User: The target is an HPt (histidine-containing phosphotransfer) domain-containing protein from Cocleimonas: MKDINFNKSEFFSLAESMDEVFPELVTVFFQETESSIDNMKNHIENKGWESVKDIGHSLKSSSRTFGAIGLSDISFQIEKFESNDEKEIDQLFQDFVSEYEAVKQLILTLQSESN

The starting antibody Fv, numbered sequentially along each chain: VH: EVKLEESGGGLVQPGGSMKLSCAASGFNFSLITFDWVRQSPEKGLEWVAEIDLDYDGYAIHYAESVKGRFTVSRDDSKSSVYLQMNSLRAEDTGIYYCSGLFMYYWGQGTLVTVSA VL: QVVLTQSPGIMSASPGEKVTITCSASSSVNNIYWFQQKPGTSPKLWIYSTSKLISGVPARFRGSGSGTSYSLTISRMEAEDAATYYCQQSHNRLITFGGGTKLEIK

Predicted complex (target, then binder):
């Protein structure tokens, strides 16, 4: 991914609203997302497709809350993928991980600027 | 500071209807997802419904026990989430909470009693 | 849907005792959240991602587990820990809670 679809205005609006609680909420988001990535990898390997879709559902919502529109879109595609298309889900998982790494670095940068 | 406040509970007969409200303040309401959770002595905490952000709107999901009878909505201009409850049953009795942001924030709850 | 079964339903512990509350899932789940609730108050998120303590939660609390078997442990019971504890899973499309464990001080 060369550019990521991220809404900085919405991210900063959330940060201002949450004030002193915001760093903990960002930590929760990172921990939950990274745990979900590990769990999704295991479920893909074990062909647990319903679990993969359930994880996609959860990540769609949490990503959108923090302004990570592109990450949320990939999560939605994971939620809706066809269970018999293993090439599609492998690609979507790779795309998600790559997008998340970019989102995490962007958020860490934005947090240092907010302080 | 972030605050959630439920209202609209009370006594209602079986088969009746009631609408609960959750007023949110202290944050940008349009960026937050919400859950309705109820509590009774018999069942403890029970998830009822969610209203989540989606790619181009909101996604709404319900517990099987309330599907078809309850409707969640939100009004961003009033910073409020609503739970319309129809065809109420005795087992719907409980304290109804509005919760948000990974269930980090909770309101004080509003009591719904379904009794003849 | 995933059924979460907490054990015990009610227990008492003396100050200084180790407390363990269990949460069993009917099928494998990704993570468990724990909530603490005291009478007359709303639930509070206590532990997220199975083992991560919310800011302000005393270090005597620990969450652990994987798959279908999870627990909340208090290394040394204190009077302020008397409360009802609920486990919750949220990675299944339908969120479910355990039945709760009421922890009383002896």
């Amino acid at each position: 991914m060369k550019d990521i679809n991220f809404n900085k205005s919405e991210f900063f609006s959330l940060a201002e609203s949450m004030d002193e609680v915001f760093p903990e909420l960002v930590t929760v988001f990172f921990q939950e997302t990274e745990s979900s990535i590990d769990n999704m990898k295991n479920h893909i390997e074990n062909k647990g497709w319903e679990s993969v879709k359930d994880i996609g559902h959860s990540l769609k919502s949490s990503s959108r809350t923090f302004g990570a529109i592109g990450l949320s879109d990939i999560s939605f595609q994971i939620e809706k993928f066809e269970s018999n298309d293993e090439k599609e889900i492998d690609q979507l998982f790779q795309d998600f991980v790559s997008e998340y790494e970019a989102v995490k670095q962007l958020i860490l940068t934005l947090q240092s600027e907010s302080n | 500071e972030v605050k959630l406040e439920e209202s609209g509970g009370g006594l209602v007969q079986p088969g009746g209807s009631m609408k609960l409200s959750c007023a949110a303040s202290g944050f940008n309401f349009s960026l937050i997802t919400f859950d309705w959770v109820r509590q009774s002595p018999e069942k403890g905490l029970e998830w009822v419904a969610e209203i989540d952000l989606d790619y181009d709107g909101y996604a709404i999901h319900y517990a099987e026990s309330v599907k078809g009878r309850f409707t969640v909505s939100r009004d961003d201009s009033k910073s409020s989430v609503y739970l319309q409850m129809n065809s109420l049953r005795a087992e719907d009795t409980g304290i109804y909470y509005c919760s948000g942001l990974f269930m980090y924030y909770w309101g004080q709850g509003t009591l719904v009693t379904v009794s003849a | 849907q995933v059924v979460l079964t907490q054990s015990p339903g009610i227990m008492s512990a003396s100050p200084g005792e180790k407390v363990t509350i269990t949460c069993s899932a009917s099928s494998s789940v990704n993570n468990i959240y724990w909530f603490q609730q005291k009478p007359g108050t709303s639930p509070k998120l206590w532990i997220y991602s199975t083992s991560k303590l919310i800011s302000g939660v005393p270090a005597r609390f620990r969450g652990s587990g994987s798959g279908t078997s999870y627990s909340l442990t208090i290394s040394r019971m204190e009077a302020e820990d008397a409360a009802t504890y609920y486990c919750q899973q949220s990675h299944n499309r339908l969120i479910t809670f355990g039945g709760g464990t009421k922890l009383e001080i002896k």

All structures and binding outcomes here are computed rather than measured.

The first candidate combines VH Asp52Tyr with VL Tyr33Lys, Lys52Gln and Ser55Asn. The original residues respectively touch target Ser61, hydrogen-bond to Glu32, graze Gln31 and make a backbone bond to Glu24. Is this affinity-enhancing, affinity-reducing or affinity-neutral?

Expert: Predicted affinity-neutral, so the starting design remains the template. VH Tyr52 adds target His57, and VL Gln52 and Asn55 pack against target Gln31 and Glu24, but VL Lys33 hardly reaches target Glu32. Gains and losses may cancel.

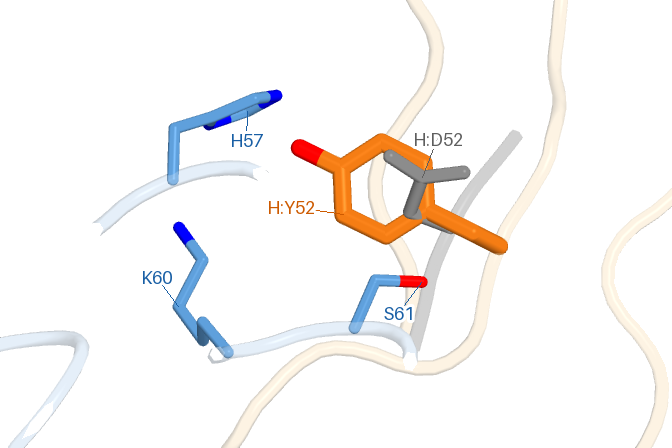
VH Asp52Tyr, with the old side chain gray, the new one orange, and target His57, Lys60 and Ser61 blue. Dashes in these pictures mark polar contacts in a single prediction; the discussion ignores those that don't recur across predictions.

User: VL His91 brushes target Ser36, Asp54, Ile55 and Ser58. Is His91Lys deleterious to binding?

Expert: No, it is predicted to be neutral, and the template stays. The lysine only grazes target Asp54, forming no salt bridge despite the opposite charge.

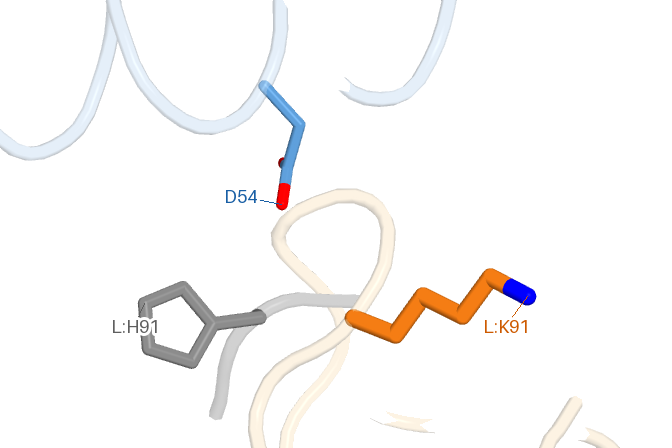
VL His91Lys near target Asp54, with the old binder overlaid on the new pose.

User: VL Asn30 hydrogen-bonds to target His43, bonds to Asn39 through its backbone, and packs against Asn39 and Ile55. Would Asn30Asp tighten or loosen the grip?

Expert: Tighten it, the predictions say, and this becomes the template. The aspartate gives up the backbone bond and target Ile55, but packs against Asn39 and His43 and keeps the His43 bond. A carboxylate may partner histidine better than an amide does.

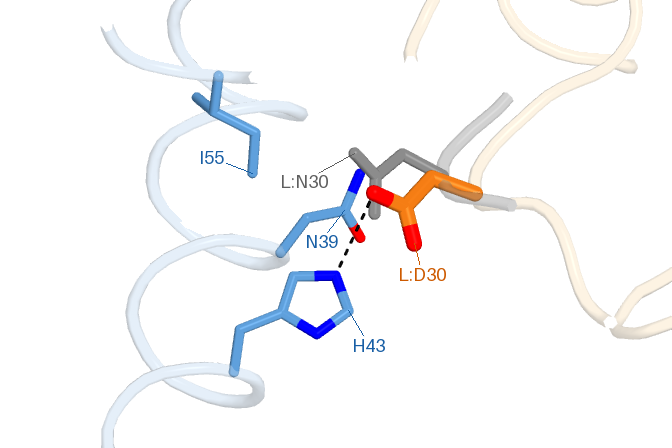
VL Asn30Asp beside target Asn39, His43 and Ile55.

User: VH Asp56 has no stable target contact. How does Asp56Asn change binding?

Expert: It leaves predicted binding as is, and is not kept. The asparagine makes no lasting contact either, so removing the charge probably matters little here.

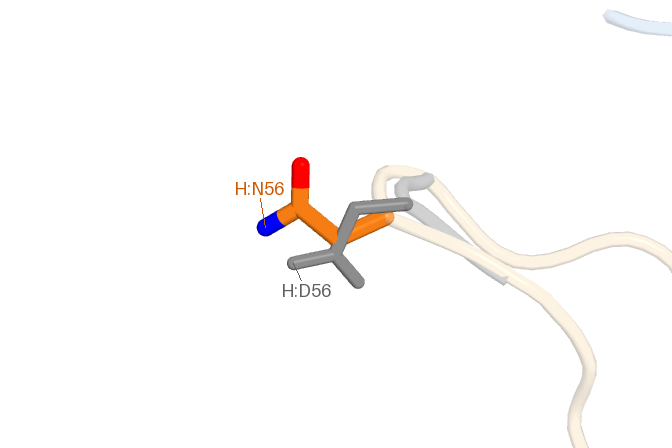
VH Asp56Asn, with no target residue near enough to draw.

User: Categorise VH Asp52Ser, Asp54His and Tyr55Glu with VL Tyr48Trp. In the template, VH Asp52 bonds to target His57, VH Asp54 salt-bridges target Lys60 near Glu79, and VH Tyr55 rests on target Asp73 and Phe76. VL Tyr48 covers target Val28, Gln31 and Glu32.

Expert: Predicted affinity-reducing, so it is discarded. VL Trp48 covers the same residues and VH Ser52 bonds to target Ser61. VH His54 loses contact, VH Glu55 shifts to target Arg64, and VH Asp56 takes over the salt bridge. This rearrangement of CDR-H2 may be the cost, though no mutation is isolated.

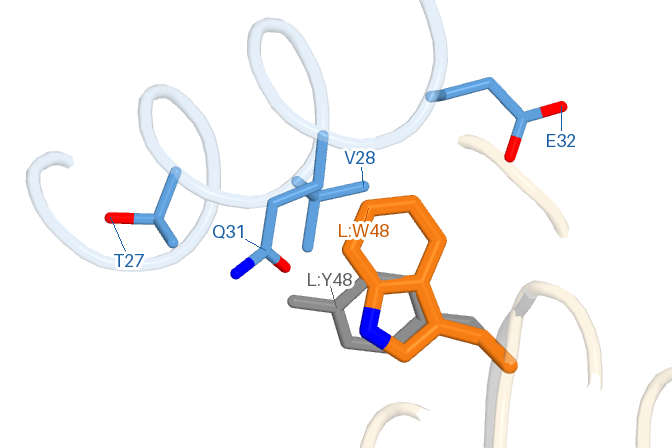
VL Tyr48Trp beside target Thr27, Val28, Gln31 and Glu32.

User: VL Lys52 packs against target Gln31. Is Lys52Asn deleterious?

Expert: No, it is computed to be neutral, and the template is unchanged. The shorter asparagine scarcely reaches target Gln31, suggesting that this contact contributes little.

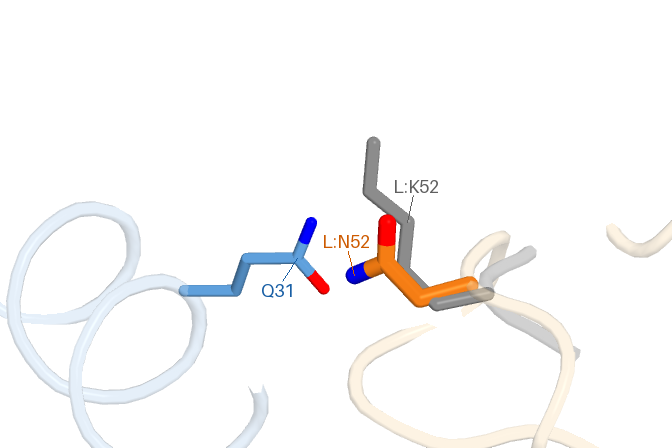
VL Lys52Asn near target Gln31.

User: VH Leu31 touches target Glu10 and makes a backbone bond to Thr65. VH Leu53 rests on target Arg64, and VH Tyr55 on target Asp73 and Phe76. Would Leu31Asn, Leu53Ile and Tyr55Val together tighten or loosen the grip?

Expert: They are predicted to tighten it, and all three enter the template. VH Asn31 keeps the backbone bond, hydrogen-bonds to target Glu10 and packs against Arg64. VH Ile53 retains target Arg64, while VH Val55 retains only target Phe76. VH Phe102 also gains packing on target Val28 and Phe29. An amide plausibly suits these charged neighbours better than leucine, but credit belongs to the set.

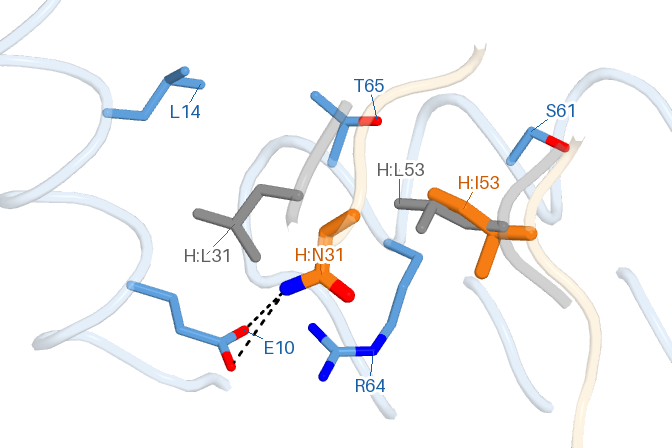
VH Leu31Asn and Leu53Ile with target Glu10, Leu14, Ser61, Arg64 and Thr65.

User: VH Thr33 grazes target Ser61, VH Asp56 has no steady partner, and VL His91 grazes target Asp54. How do VH Thr33Gln, VH Asp56Asn and VL His91Lys jointly change binding?

Expert: Predicted binding stays about level, so none is adopted. VH Gln33 and VL Lys91 remain marginal. VH Asn56 packs against target Lys60, but VH Asp54 loses its salt bridge to that lysine, perhaps an even trade.

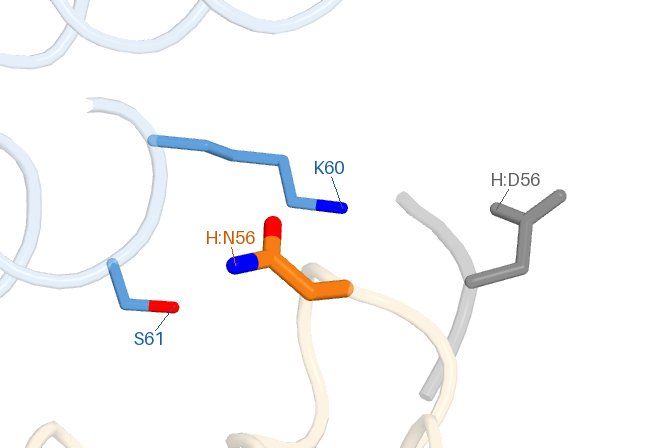
VH Asp56Asn near target Lys60 and Ser61, with the old binder overlaid on the new pose.

User: Categorise VH Tyr104Trp with VL Tyr33Arg, Tyr48His and Ser49Arg. VH Tyr104 packs against target Val21, Glu24 and Leu25 and hydrogen-bonds to Glu24. VL Tyr33 and Ser49 both bond to target Glu32, and VL Tyr48 covers target Val28, Gln31 and Glu32.

Expert: Strongly affinity-reducing in the prediction, so the template stands. VH Trp104 loses target Val21 and the Glu24 bond while reaching Val28, and VH Phe102 slips off target Val28 and Phe29. VL Arg49 salt-bridges target Glu32 and VL His48 bonds to it, but VL Arg33 has no steady contact. The new salt bridge apparently cannot repay the disturbed aromatic contacts.

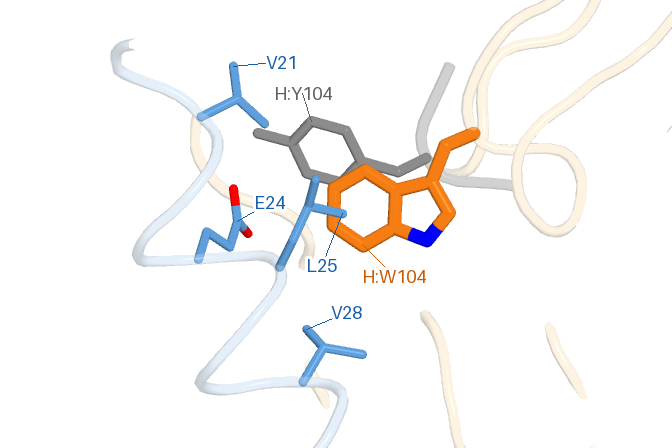
VH Tyr104Trp with target Val21, Glu24, Leu25 and Val28.

User: Is VH Ile32Thr and Tyr104Gly with VL Tyr48Ile and Ser49Arg deleterious? VH Ile32 brushes target Leu14 and Thr65, and the other three make the template contacts just described.

Expert: Yes, it is predicted to be severely deleterious, and is dropped. The binder has no reliable modelled position, so its new contacts are unknown. Removing two interface tyrosines is a plausible cause, as is crowding by VL Arg49.

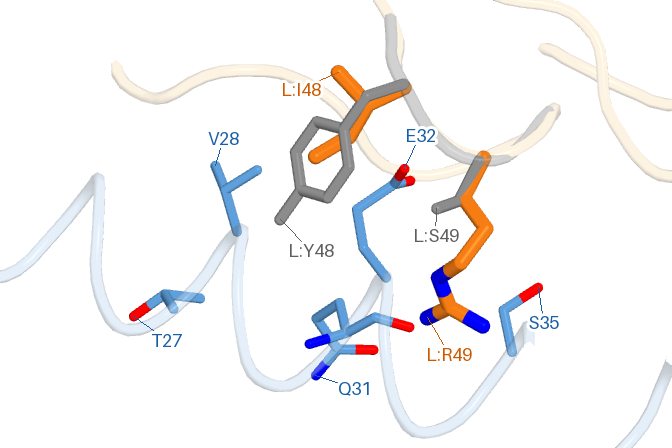
VL Tyr48Ile and Ser49Arg, overlaid on the template's pose, near target Val28, Gln31, Glu32 and Ser35.

User: VH Asp56 still lacks a steady partner. Would Asp56Asn alone tighten or loosen this template's grip?

Expert: Likely neither, by the predictions, so it is not retained. The asparagine now packs against target Lys60 and bonds to Ser61. However, VH Asp54 loses its salt bridge and VH Val55 moves from target Phe76 to Arg64, which may offset the gain.

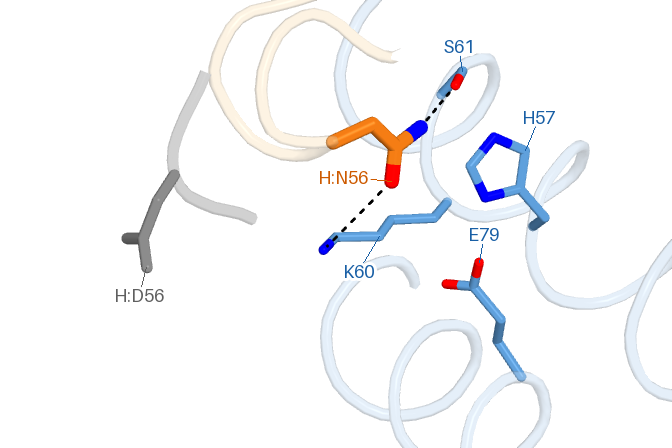
VH Asp56Asn near target His57, Lys60, Ser61 and Glu79, with the old binder overlaid on the new pose.

User: VL Asp30 packs against target Asn39 and His43 and hydrogen-bonds to His43. How does Asp30Tyr change binding?

Expert: It erodes predicted binding, so the aspartate stays. The tyrosine touches only target Asn39, and farther away VH Tyr104 loses target Glu24. A bulky ring probably cannot reproduce the short carboxylate's pairing with target His43.

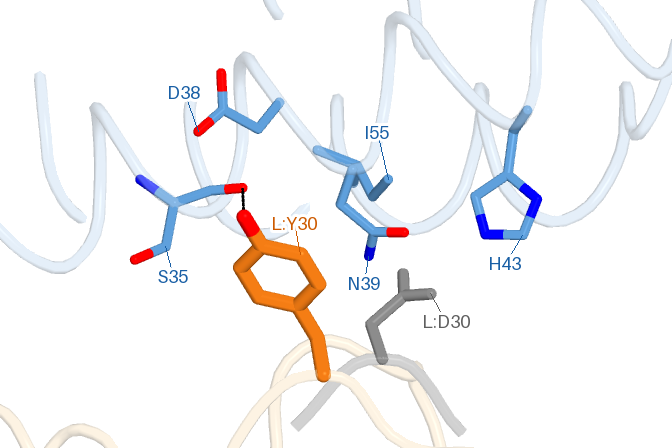
VL Asp30Tyr with target Ser35, Asp38, Asn39, His43 and Ile55.

User: Categorise VL Asp30Asn, Tyr33Glu and Ser49Gly. The first of these residues bonds to target His43, and the other two to target Glu32.

Expert: Predicted affinity-reducing, leaving the template in place. VL Asn30 touches only target Asn39, VL Glu33 has no stable contact, and VL Gly49 merely brushes target Gln31. Losing those hydrogen bonds is the likely cost, and target Glu32 may also repel the new glutamate.

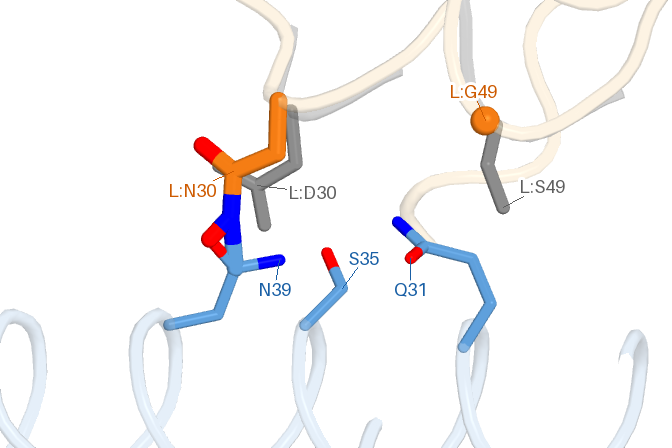
VL Asp30Asn and Ser49Gly near target Gln31, Ser35 and Asn39, with the old binder overlaid on the new pose.

User: VH Phe27 rests on target Ser17 and Met18. Is Phe27Tyr deleterious?

Expert: No, it is modelled as neutral, and is not carried forward. The tyrosine keeps both contacts and adds target Ser13 and Leu14, but forms no hydrogen bond. The shared ring probably does the useful work.

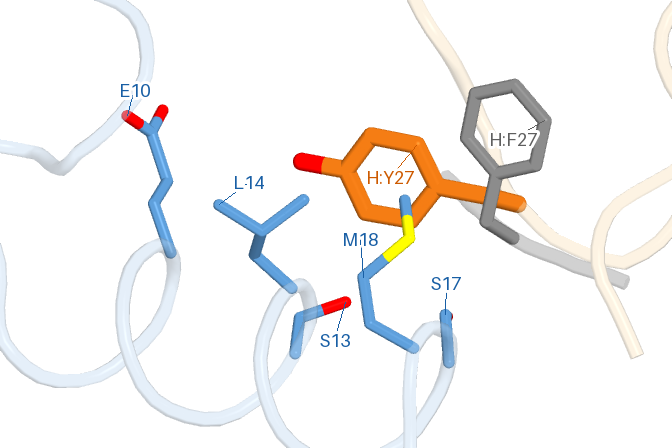
VH Phe27Tyr with target Glu10, Ser13, Leu14, Ser17 and Met18.

User: VH Phe29, Asp56 and Gly57 have no steady target contacts, and VL Lys52 grazes target Gln31. Would VH Phe29Ile, Asp56Asn and Gly57Asp with VL Lys52Asn tighten or loosen the grip?

Expert: The prediction is a tighter grip, and all four join the template. VH Asn56 hydrogen-bonds to target Lys60, Ser61 and the His57 backbone. VH Val55 trades target Phe76 for Lys60 and Arg64, and VH Asp54 loses its salt bridge. VH Ile29 and Asp57 make no steady contact, and VL Asn52 remains marginal. Since VH Asp56Asn and VL Lys52Asn were each neutral alone, the other mutations may help position CDR-H2, but that is an inference.

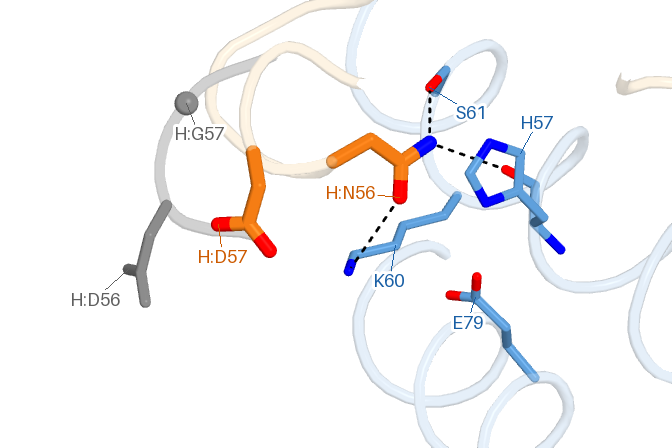
VH Asp56Asn and Gly57Asp near target His57, Lys60, Ser61 and Glu79, with the old binder overlaid on the new pose.

User: Which design is best overall?

Expert: That last candidate, which is predicted to bind far better than the start, with a confidently modelled interface. It carries VH Phe29Ile, Leu31Asn, Leu53Ile, Tyr55Val, Asp56Asn and Gly57Asp, plus VL Asn30Asp and Lys52Asn.

Its sequence is: VH: EVKLEESGGGLVQPGGSMKLSCAASGFNISNITFDWVRQSPEKGLEWVAEIDIDVNDYAIHYAESVKGRFTVSRDDSKSSVYLQMNSLRAEDTGIYYCSGLFMYYWGQGTLVTVSA VL: QVVLTQSPGIMSASPGEKVTITCSASSSVDNIYWFQQKPGTSPKLWIYSTSNLISGVPARFRGSGSGTSYSLTISRMEAEDAATYYCQQSHNRLITFGGGTKLEIK

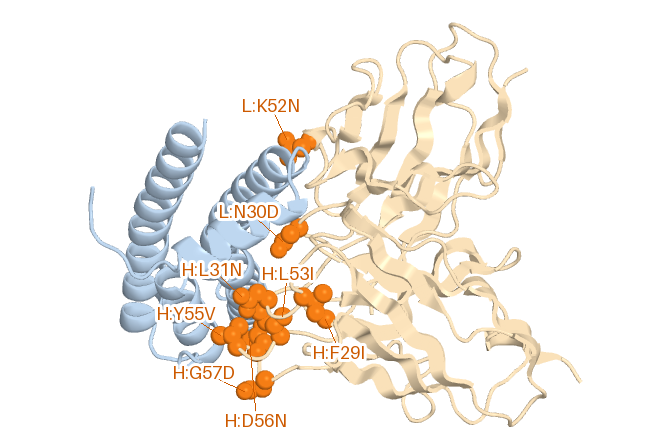
The final complex, with the target pale blue, the binder pale orange, and side chains that differ from the start as orange spheres.

User: What does this target want from a binder?

Expert: The predictions favor an aromatic, hydrophobic core. VH Phe102 sits against target Val28, Phe29 and Phe66, while VH Tyr104 covers target Val21 and Leu25 and bonds to Glu24. VH Phe27, Leu101 and Tyr105 gather around target Met18, and VL Tyr48 covers target Val28 and Gln31.

Around that core, they favor well-placed polar groups. VL Tyr33 and Ser49 donate hydrogen bonds to target Glu32, and VL Arg93 pairs with target Asp54 and Glu79. VL Asp30 against target His43 is the only gain traced to a single mutation. As parts of combinations, VH Asn31 suits target Glu10, VH Ile53 and Val55 pack against target Arg64, and VH Asn56 bonds to target His57, Lys60 and Ser61.

They argue against a bulky ring at VL position 30, and against replacing VH Tyr104 or VL Tyr48 and Ser49, although those three changed only in groups. Charged residues at VL position 33 never hold target Glu32, so an opposite charge nearby is no guarantee of a useful contact.